The target is a bacterial protein of the DUF2541 family. Its binding site spreads across β-strands and neighbouring loops, mixing aromatic, aliphatic and charged side chains.

Target sequence: MRAILAALVLLTLPTADWELLGTRRVSFTLDHDAIIVGAHEGGFTAIKIEVAGGNLEMYNIKVTFGNGQSFSPETRIEFRQGSWSRTIDLPGPVRIVRRVDFWYRSRLRPVRGAATVRLFGRK

The starting design, a helical minibinder of 69 residues: DYSDNDRDMARMYRIAAELIRRGDPGAEDVFDRMVARFREDGDARGLRRFLALLRPRDRRRVIRAVFHA

Predicted structure:
């Protein structure tokens, strides 16, 4: 019975108050896409991104806040299959996040399978 | 979607143009996706900005693909 190993792996994962804000399937060599965040989600101090099912680089990310202002982290983020970005702190106080745009390219070669991008926010 | 004066899209256009020029792995996918975006969106300003980044041969290829099909 491997229930103990499964539970141990679960217990070793980072535990934070990360709320899933949206999901987007991506499948191109180079493209732009966005995750729209529902207003009912409230405000956040940080975001984090997970990519599953493929390898990609996000070379530009833009967070648009409820008041129309935006923020772009200055660093590129490389994702290996099943990986997470570092925490992306949002400038200022608690912020309503309206959308996150991302520009990406595939790391190796065109992937015709889908990769899944998940956006998380922390209060 | 282009609220920041198209700066973020212009970066993607520059990367696409370079990949197409060099013929890097995946360049044909990049060409096809860019053509599809302009055919579907009808974004004349974006298309003009993208075409301005291309060498004449690549520019002619894009124009033919966007308007011929």
């Amino acid at each position: 019975m491997r229930a103990i190993l499964a539970a141990l792996v679960l217990l070793t994962l980072p535990t934070a108050d990360w709320e899933l804000l949206g999901t987007r399937r991506v499948s191109f060599t180079l493209d732009h896409d966005a995750i729209i965040v529902g207003a009912h989600e409230g405000g956040f101090t940080a975001i984090k991104i997970e990519v599953a099912g493929g390898n990609l680089e996000m070379y530009n990310i833009k967070v648009t806040f409820g008041n129309g202002q935006s923020f772009s982290p200055e660093t590129r983020i490389e994702f290996r299959q099943g990986s997470w970005s570092r925490t992306i702190d949002l400038p200022g106080p608690v912020r309503i996040v309206r959308r996150v745009d991302f520009w990406y390219r595939s790391r190796l070669r065109p992937v015709r399978g889908a990769a899944t991008v998940r956006l998380f926010g922390r209060k | 979607d282009y609220s920041d004066n198209d700066r973020d899209m212009a970066r993607m256009y520059r990367i696409a143009a370079e990949l197409i020029r060099r013929g890097d792995p995946g360049a044909e996918d990049v060409f096809d996706r860019m053509v599809a975006r302009f055919r579907e969106d009808g974004d004349a300003r974006g298309l003009r900005r993208f075409l301005a980044l291309l060498r004449p041969r690549d520019r002619r290829r894009v124009i033919r693909a966007v308007f011929h099909a």

All structures and binding outcomes here are computer predictions, not measurements. Each mutant is compared with the parent, the best design so far, and every replacement is in the binder.

## Position 3

Ser3, in the binder's first helix, has no lasting contact with the target, so does p.Ser3Asp matter? It is predicted to be severely damaging. The mutant has no reliable binding pose, a result the parent's contacts do not explain.

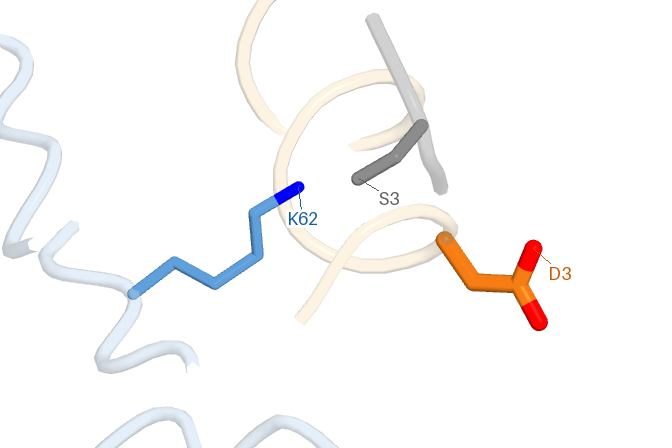
The p.Ser3Asp replacement overlaid on the parent's pose near target Lys62, with the old side chain gray, the new one orange and the target's residues blue. The close-ups each come from a single predicted structure, whose polar contacts are dashed; some don't hold up in repeat predictions, and the text doesn't count them.

## Position 8

Asp8, in the first helix, hydrogen-bonds to target Asn60, forms a salt bridge with Lys62 and rests against Trp103. What comes of trimming it with p.Asp8Ala?

The mutant scores above the parent and takes its place. Ala8 fits against target Asn60 and Trp103, and binder Arg11 gains a hydrogen bond to Asn60, though binder Met9 leaves target His32. A methyl group may suit this spot because, unlike a carboxylate, it costs little to remove from water.

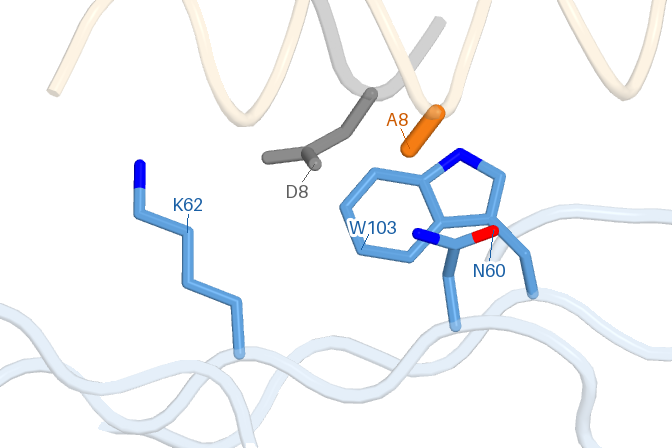
The p.Asp8Ala replacement with target Asn60, Lys62 and Trp103.

## Position 33

On the second helix, Arg33 lies against target Phe28 and forms a salt bridge with Asp31. How does an aromatic ring fare here, in p.Arg33Tyr? It scores far below the parent, with no dependable pose. Losing the positive charge opposite Asp31 is one plausible cause, and the ring's rigid shape is another.

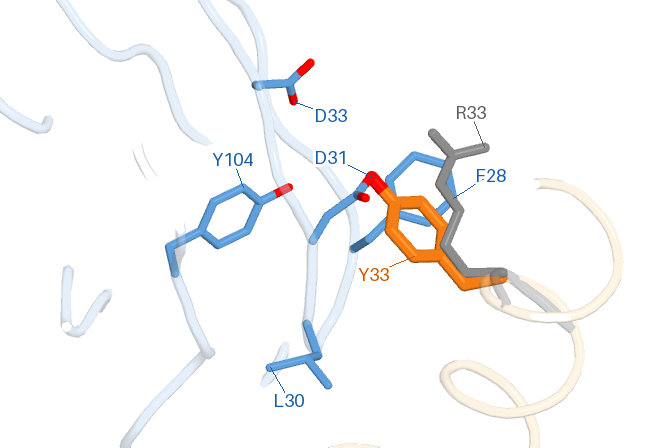
The p.Arg33Tyr replacement on the parent's pose, with target Phe28, Leu30 and Asp31.

## Position 15

Ile15, in the first helix, touches target Leu30 and Tyr59. What difference does one carbon fewer make, in p.Ile15Val? The change is predicted to be strongly damaging. Valine keeps Leu30 but no longer reaches Tyr59, suggesting that the side chain needs to span both.

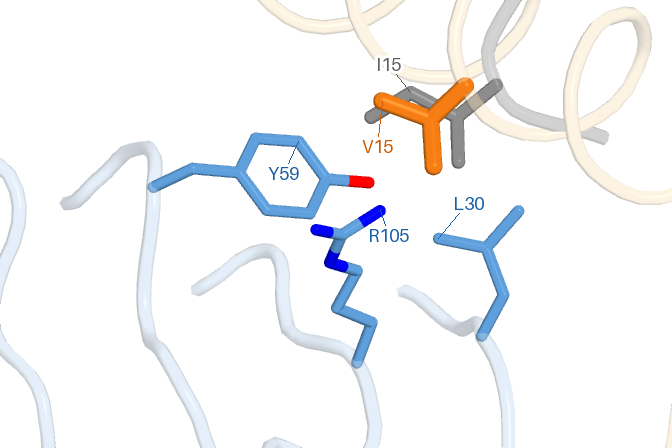
The p.Ile15Val replacement with target Leu30, Tyr59 and Arg105.

## Position 19

Further along that helix, Leu19 only grazes target Arg105. What does p.Leu19Lys do? This mutant scores below the parent.

Lys19 brushes target Thr29 and the pose shifts. Binder Tyr2 and Asn5 gain hydrogen bonds to target Ser70 and Asn60, while binder Asp1, Ala8 and Arg11 lose interactions with target Lys62, Asn60 and Tyr59, respectively. Repulsion from Arg105 may drive the movement.

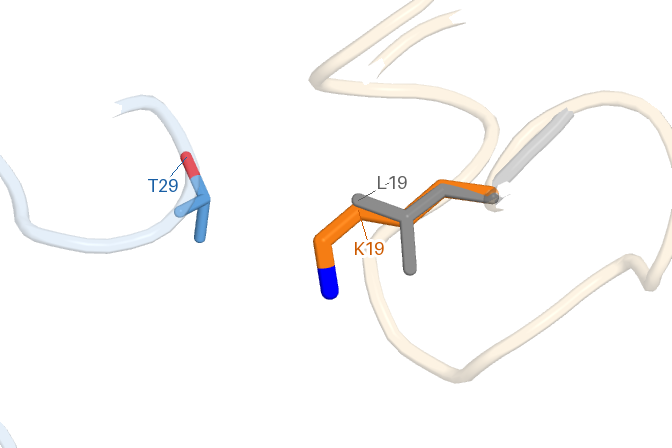
The p.Leu19Lys replacement near target Thr29, with the parent overlaid on the new pose.

## Positions 11 and 12

In the first helix, Arg11 leans on target Tyr59 and hydrogen-bonds to its backbone and to Asn60. Binder Met12 nestles against target Leu30, Asp31 and Trp103. Where does p.Arg11Ser + p.Met12Tyr rank?

It scores far below the parent and cannot be placed with confidence. Serine is probably too short for arginine's bonds, and tyrosine may crowd the site, but their effects cannot be separated.

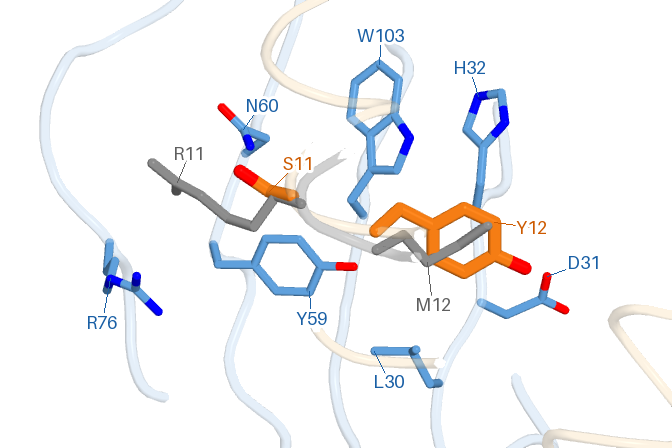
The p.Arg11Ser + p.Met12Tyr replacements with target Leu30, Tyr59, Asn60 and Trp103.

## Positions 5 and 12

Asn5, early in the first helix, hydrogen-bonds to target Lys62 and touches Trp103, as binder Met12 also touches that ring. What if both become charged, in p.Asn5Asp + p.Met12Arg? The pair is predicted to be highly damaging, and no clear pose emerges. Burying arginine against target Leu30 and Trp103 could be costly, although Asp5 may contribute.

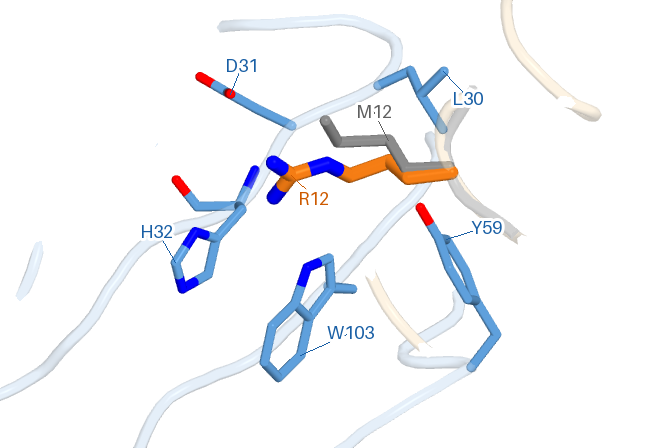
The p.Met12Arg replacement on the parent's pose, with target Leu30, Asp31 and Trp103.

## Positions 12 and 33

Binder Met12 and Arg33 meet target Asp31 from different helices. How does p.Met12Lys + p.Arg33Trp fare, moving the positive charge from one to the other? The result scores far below the parent, with its placement uncertain. Lysine brings charge to a largely nonpolar patch and tryptophan cannot form the salt bridge, so either could be responsible.

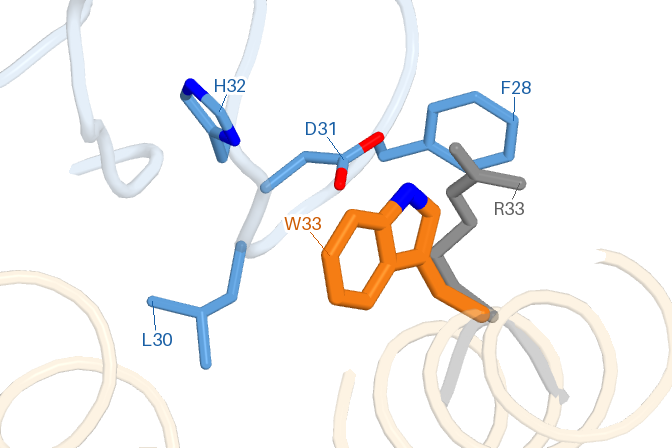
The p.Arg33Trp replacement on the parent's pose, with target Phe28 and Asp31.

## Position 4

Asp4, in the first helix, skims target Ser70 and Ser72. Does removing its charge with p.Asp4Ala change anything? The replacement is predicted to be tolerated, ranking about level with the parent, which is kept. Ala4 still brushes Ser72, so the carboxylate seems to add little here.

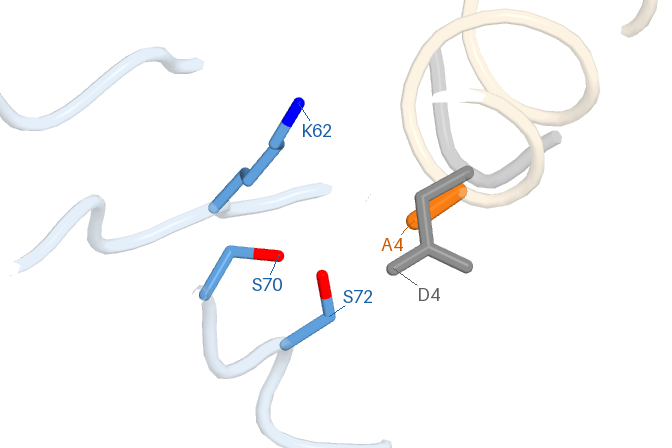
The p.Asp4Ala replacement with target Lys62, Ser70 and Ser72.

## Position 12

What happens when Met12, lying against target Leu30, Asp31 and Trp103, becomes another hydrophobic residue in p.Met12Phe? The swap is predicted to be damaging. Phenylalanine meets the same partners, but the backbone of binder Asp1 loses its hydrogen bond to target Lys62. Perhaps a rigid ring seats the helix less comfortably than flexible methionine does.

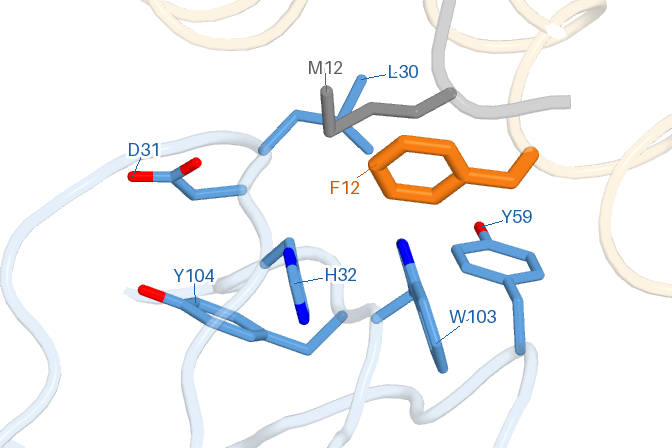
The p.Met12Phe replacement with target Leu30, Asp31 and Trp103.

## Position 29

Asp29, in the second helix, hydrogen-bonds to both the backbone and the side chain of target Thr29. What of the longer, neutral side chain in p.Asp29Gln? It scores below the parent. Glutamine keeps the side-chain bond but loses the backbone one, possibly because its extra length misplaces the amide.

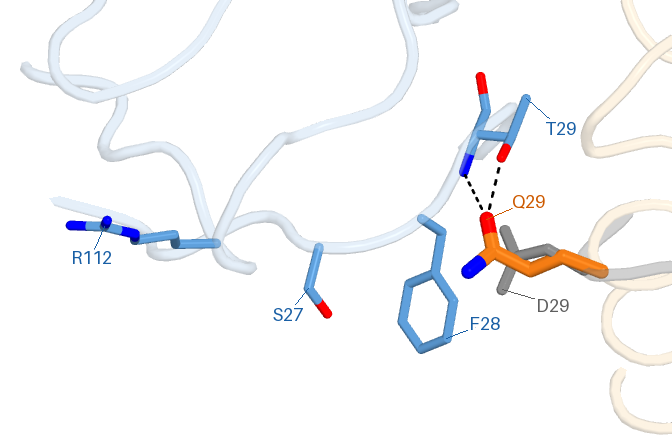
The p.Asp29Gln replacement with target Phe28, Thr29 and Arg112.

## Positions 16 and 33

Ala16, in the first helix, just reaches target Leu30, while binder Arg33 engages target Phe28 and Asp31. How do two conservative changes, p.Ala16Ser + p.Arg33Lys, turn out?

Together they are predicted to be severely damaging, leaving no trustworthy pose. Lysine keeps the charge but may lack arginine's reach and flat bonding group. Alternatively, serine's hydroxyl may be unwelcome beside Leu30.

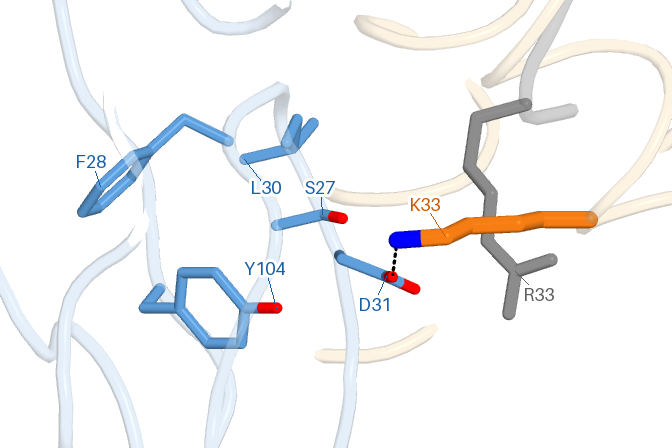
The p.Arg33Lys replacement with target Phe28, Leu30 and Asp31.

## Position 30

Val30, in the second helix, sits against target Thr29 and Leu30. What does an added carbon bring, in p.Val30Ile? The mutant scores far below the parent. Isoleucine keeps both partners and binder Met9 gains contact with target His32, so the contacts do not account for the drop.

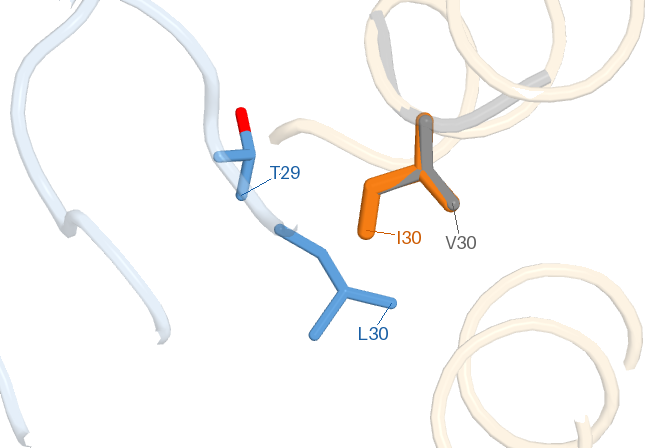
The p.Val30Ile replacement with target Thr29 and Leu30.

## Positions 19 and 29

Binder Leu19 makes only glancing contact with target Arg105, and binder Asp29 hydrogen-bonds to target Thr29. What follows from p.Leu19Tyr + p.Asp29Leu? The combination is predicted to be advantageous and becomes the parent.

Tyr19 hydrogen-bonds to target Arg105 and lies against it and Pro110, while Leu29 meets the target's Pro110, Val111 and Arg112. Binder Val30 trades target Thr29 for Pro110, and binder Arg33 leaves target Phe28. The new contacts apparently outweigh those lost, though neither replacement can be credited alone.

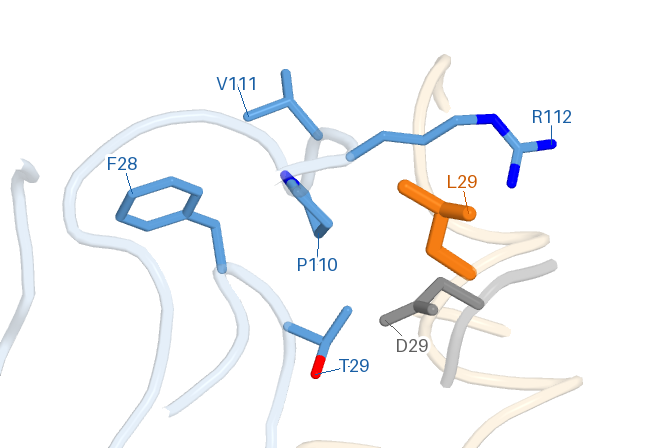
The p.Asp29Leu replacement with target Thr29, Pro110, Val111 and Arg112.

## Position 25

Pro25, in the loop between the first two helices, rests on target Arg109. What does offering that arginine an acid, through p.Pro25Asp, do? It is predicted to be very damaging. Asp25 forms no salt bridge and only grazes target Arg109 and Pro110. Proline's ring probably supplies both packing and loop stiffness.

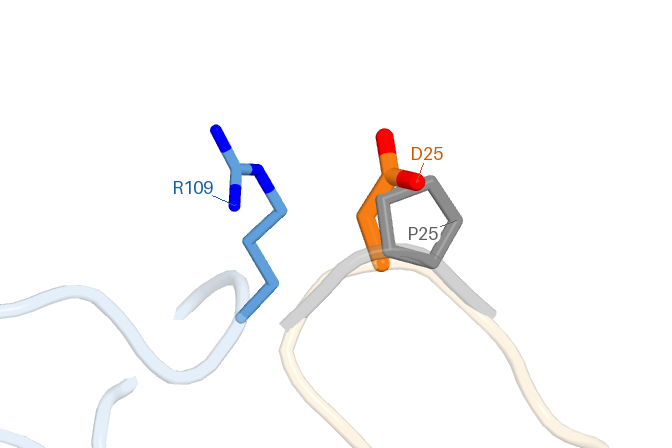
The p.Pro25Asp replacement with target Arg109.

## Position 29 again

Binder Leu29 now contacts target Pro110, Val111 and Arg112. Where does a return to polarity, p.Leu29Asn, lead? This mutant scores above the parent and is carried forward.

Asn29 touches target Phe28 and restores the hydrogen bonds to Thr29's backbone and side chain. Binder Tyr19 and Val30 leave target Pro110, with Tyr19 now meeting Thr29. Binder Ile15 also reaches target Arg105, and binder Asp1 bonds to target Ser70. Asparagine shares aspartate's length, which seems to match Thr29 better than glutamine's does.

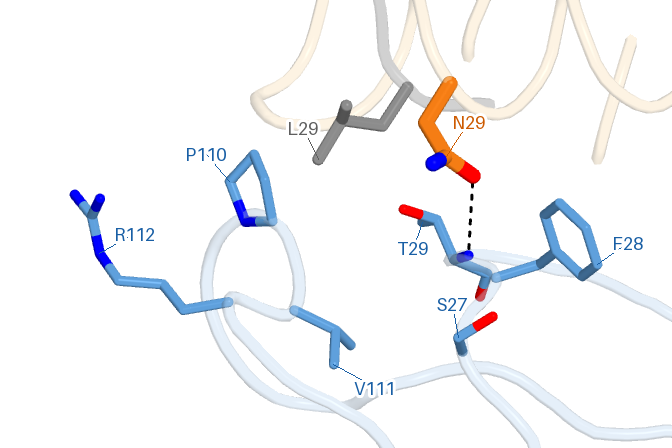
The p.Leu29Asn replacement with target Phe28, Thr29 and Pro110.

## Position 12 again

Met12 still spans target Leu30, Asp31 and Trp103. How does a smaller hydrophobic residue do, in p.Met12Val? It scores far below the parent, without a convincing pose. Valine is probably too short to cover the patch, and its branching near the backbone is less suited to a helix.

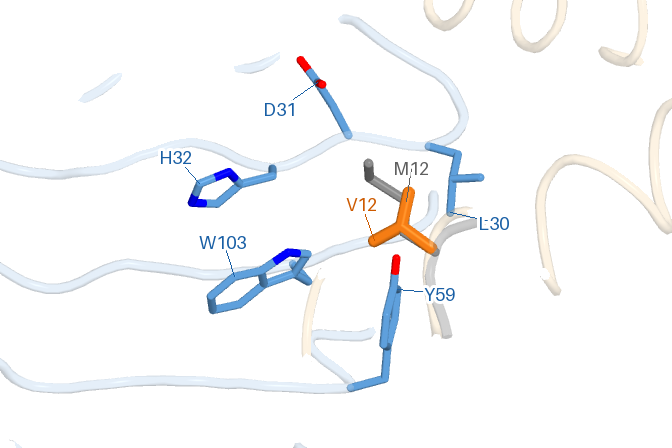
The p.Met12Val replacement on the parent's pose, with target Leu30, Asp31 and Trp103.

## Position 8 again

Ala8 lies against target Asn60 and Trp103. What is the effect of more nonpolar surface, through p.Ala8Met? The enlargement is predicted to be strongly damaging.

Met8 keeps both partners, and binder Met9 and Met12 gain target His32. However, binder Arg11 loses its bond to the backbone of target Tyr59, and binder Ile15 loses target Arg105. The added bulk may nudge the helix out of position.

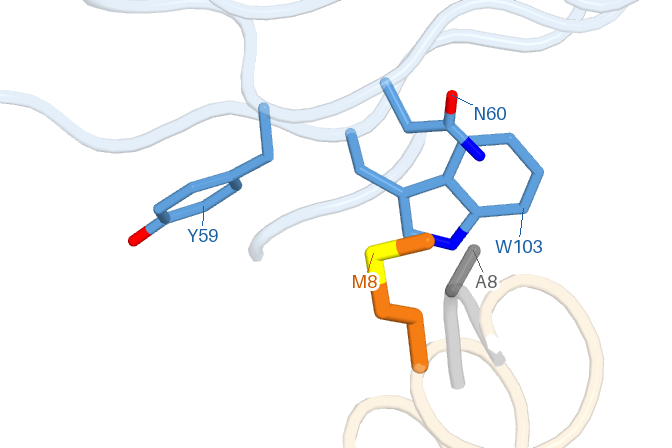
The p.Ala8Met replacement with target Tyr59, Asn60 and Trp103.

## Positions 4 and 12

In this parent, Asp4 hydrogen-bonds to target Ser72, and Met12 covers target Leu30, Asp31 and Trp103. What do two amides, p.Asp4Gln + p.Met12Asn, yield? The mutant scores far below the parent, and its pose is unresolved. Short, polar Asn12 is the likelier cause, since position 4 accepts alanine in an earlier parent, but neither change is tested alone.

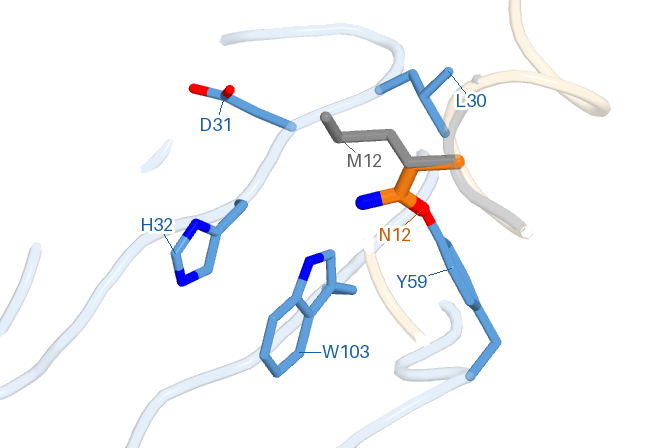
The p.Met12Asn replacement on the parent's pose, with target Leu30, Asp31 and Trp103.

## What the target asks of a binder

The best design in the series carries p.Asp8Ala + p.Leu19Tyr + p.Asp29Asn and scores far above the start in predicted binding.

Its sequence: DYSDNDRAMARMYRIAAEYIRRGDPGAENVFDRMVARFREDGDARGLRRFLALLRPRDRRRVIRAVFHA

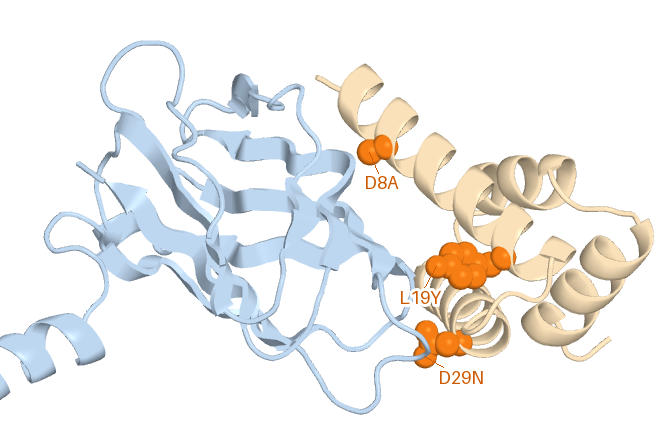
The final complex, with the target pale blue, the binder pale orange and side chains that differ from the start as orange spheres.

On the binder's first helix, the predictions favor closely sized nonpolar side chains: small alanine at 8 against target Asn60 and Trp103, flexible methionine at 12 across Leu30 and Trp103, and isoleucine at 15 reaching Tyr59. Binder Arg11 adds hydrogen bonds alongside them. Tyrosine at 19 belongs to the favored design, though its own contribution is never isolated.

On the second helix, they favor asparagine at 29 bonding to target Thr29, valine at 30 against Thr29 and Leu30, and arginine at 33 paired with Asp31. Binder Arg37, never varied, forms a salt bridge to that same aspartate, and proline is preferred at 25 in the connecting loop.

The predictions argue against aspartate at 3 or 25, acid or bulk at 8, shortening at 12 or 15, a ring at 12 or 33, lysine at 19 and extra length at 29 or 30. Here even a one-carbon change between similar side chains can sharply lower predicted binding.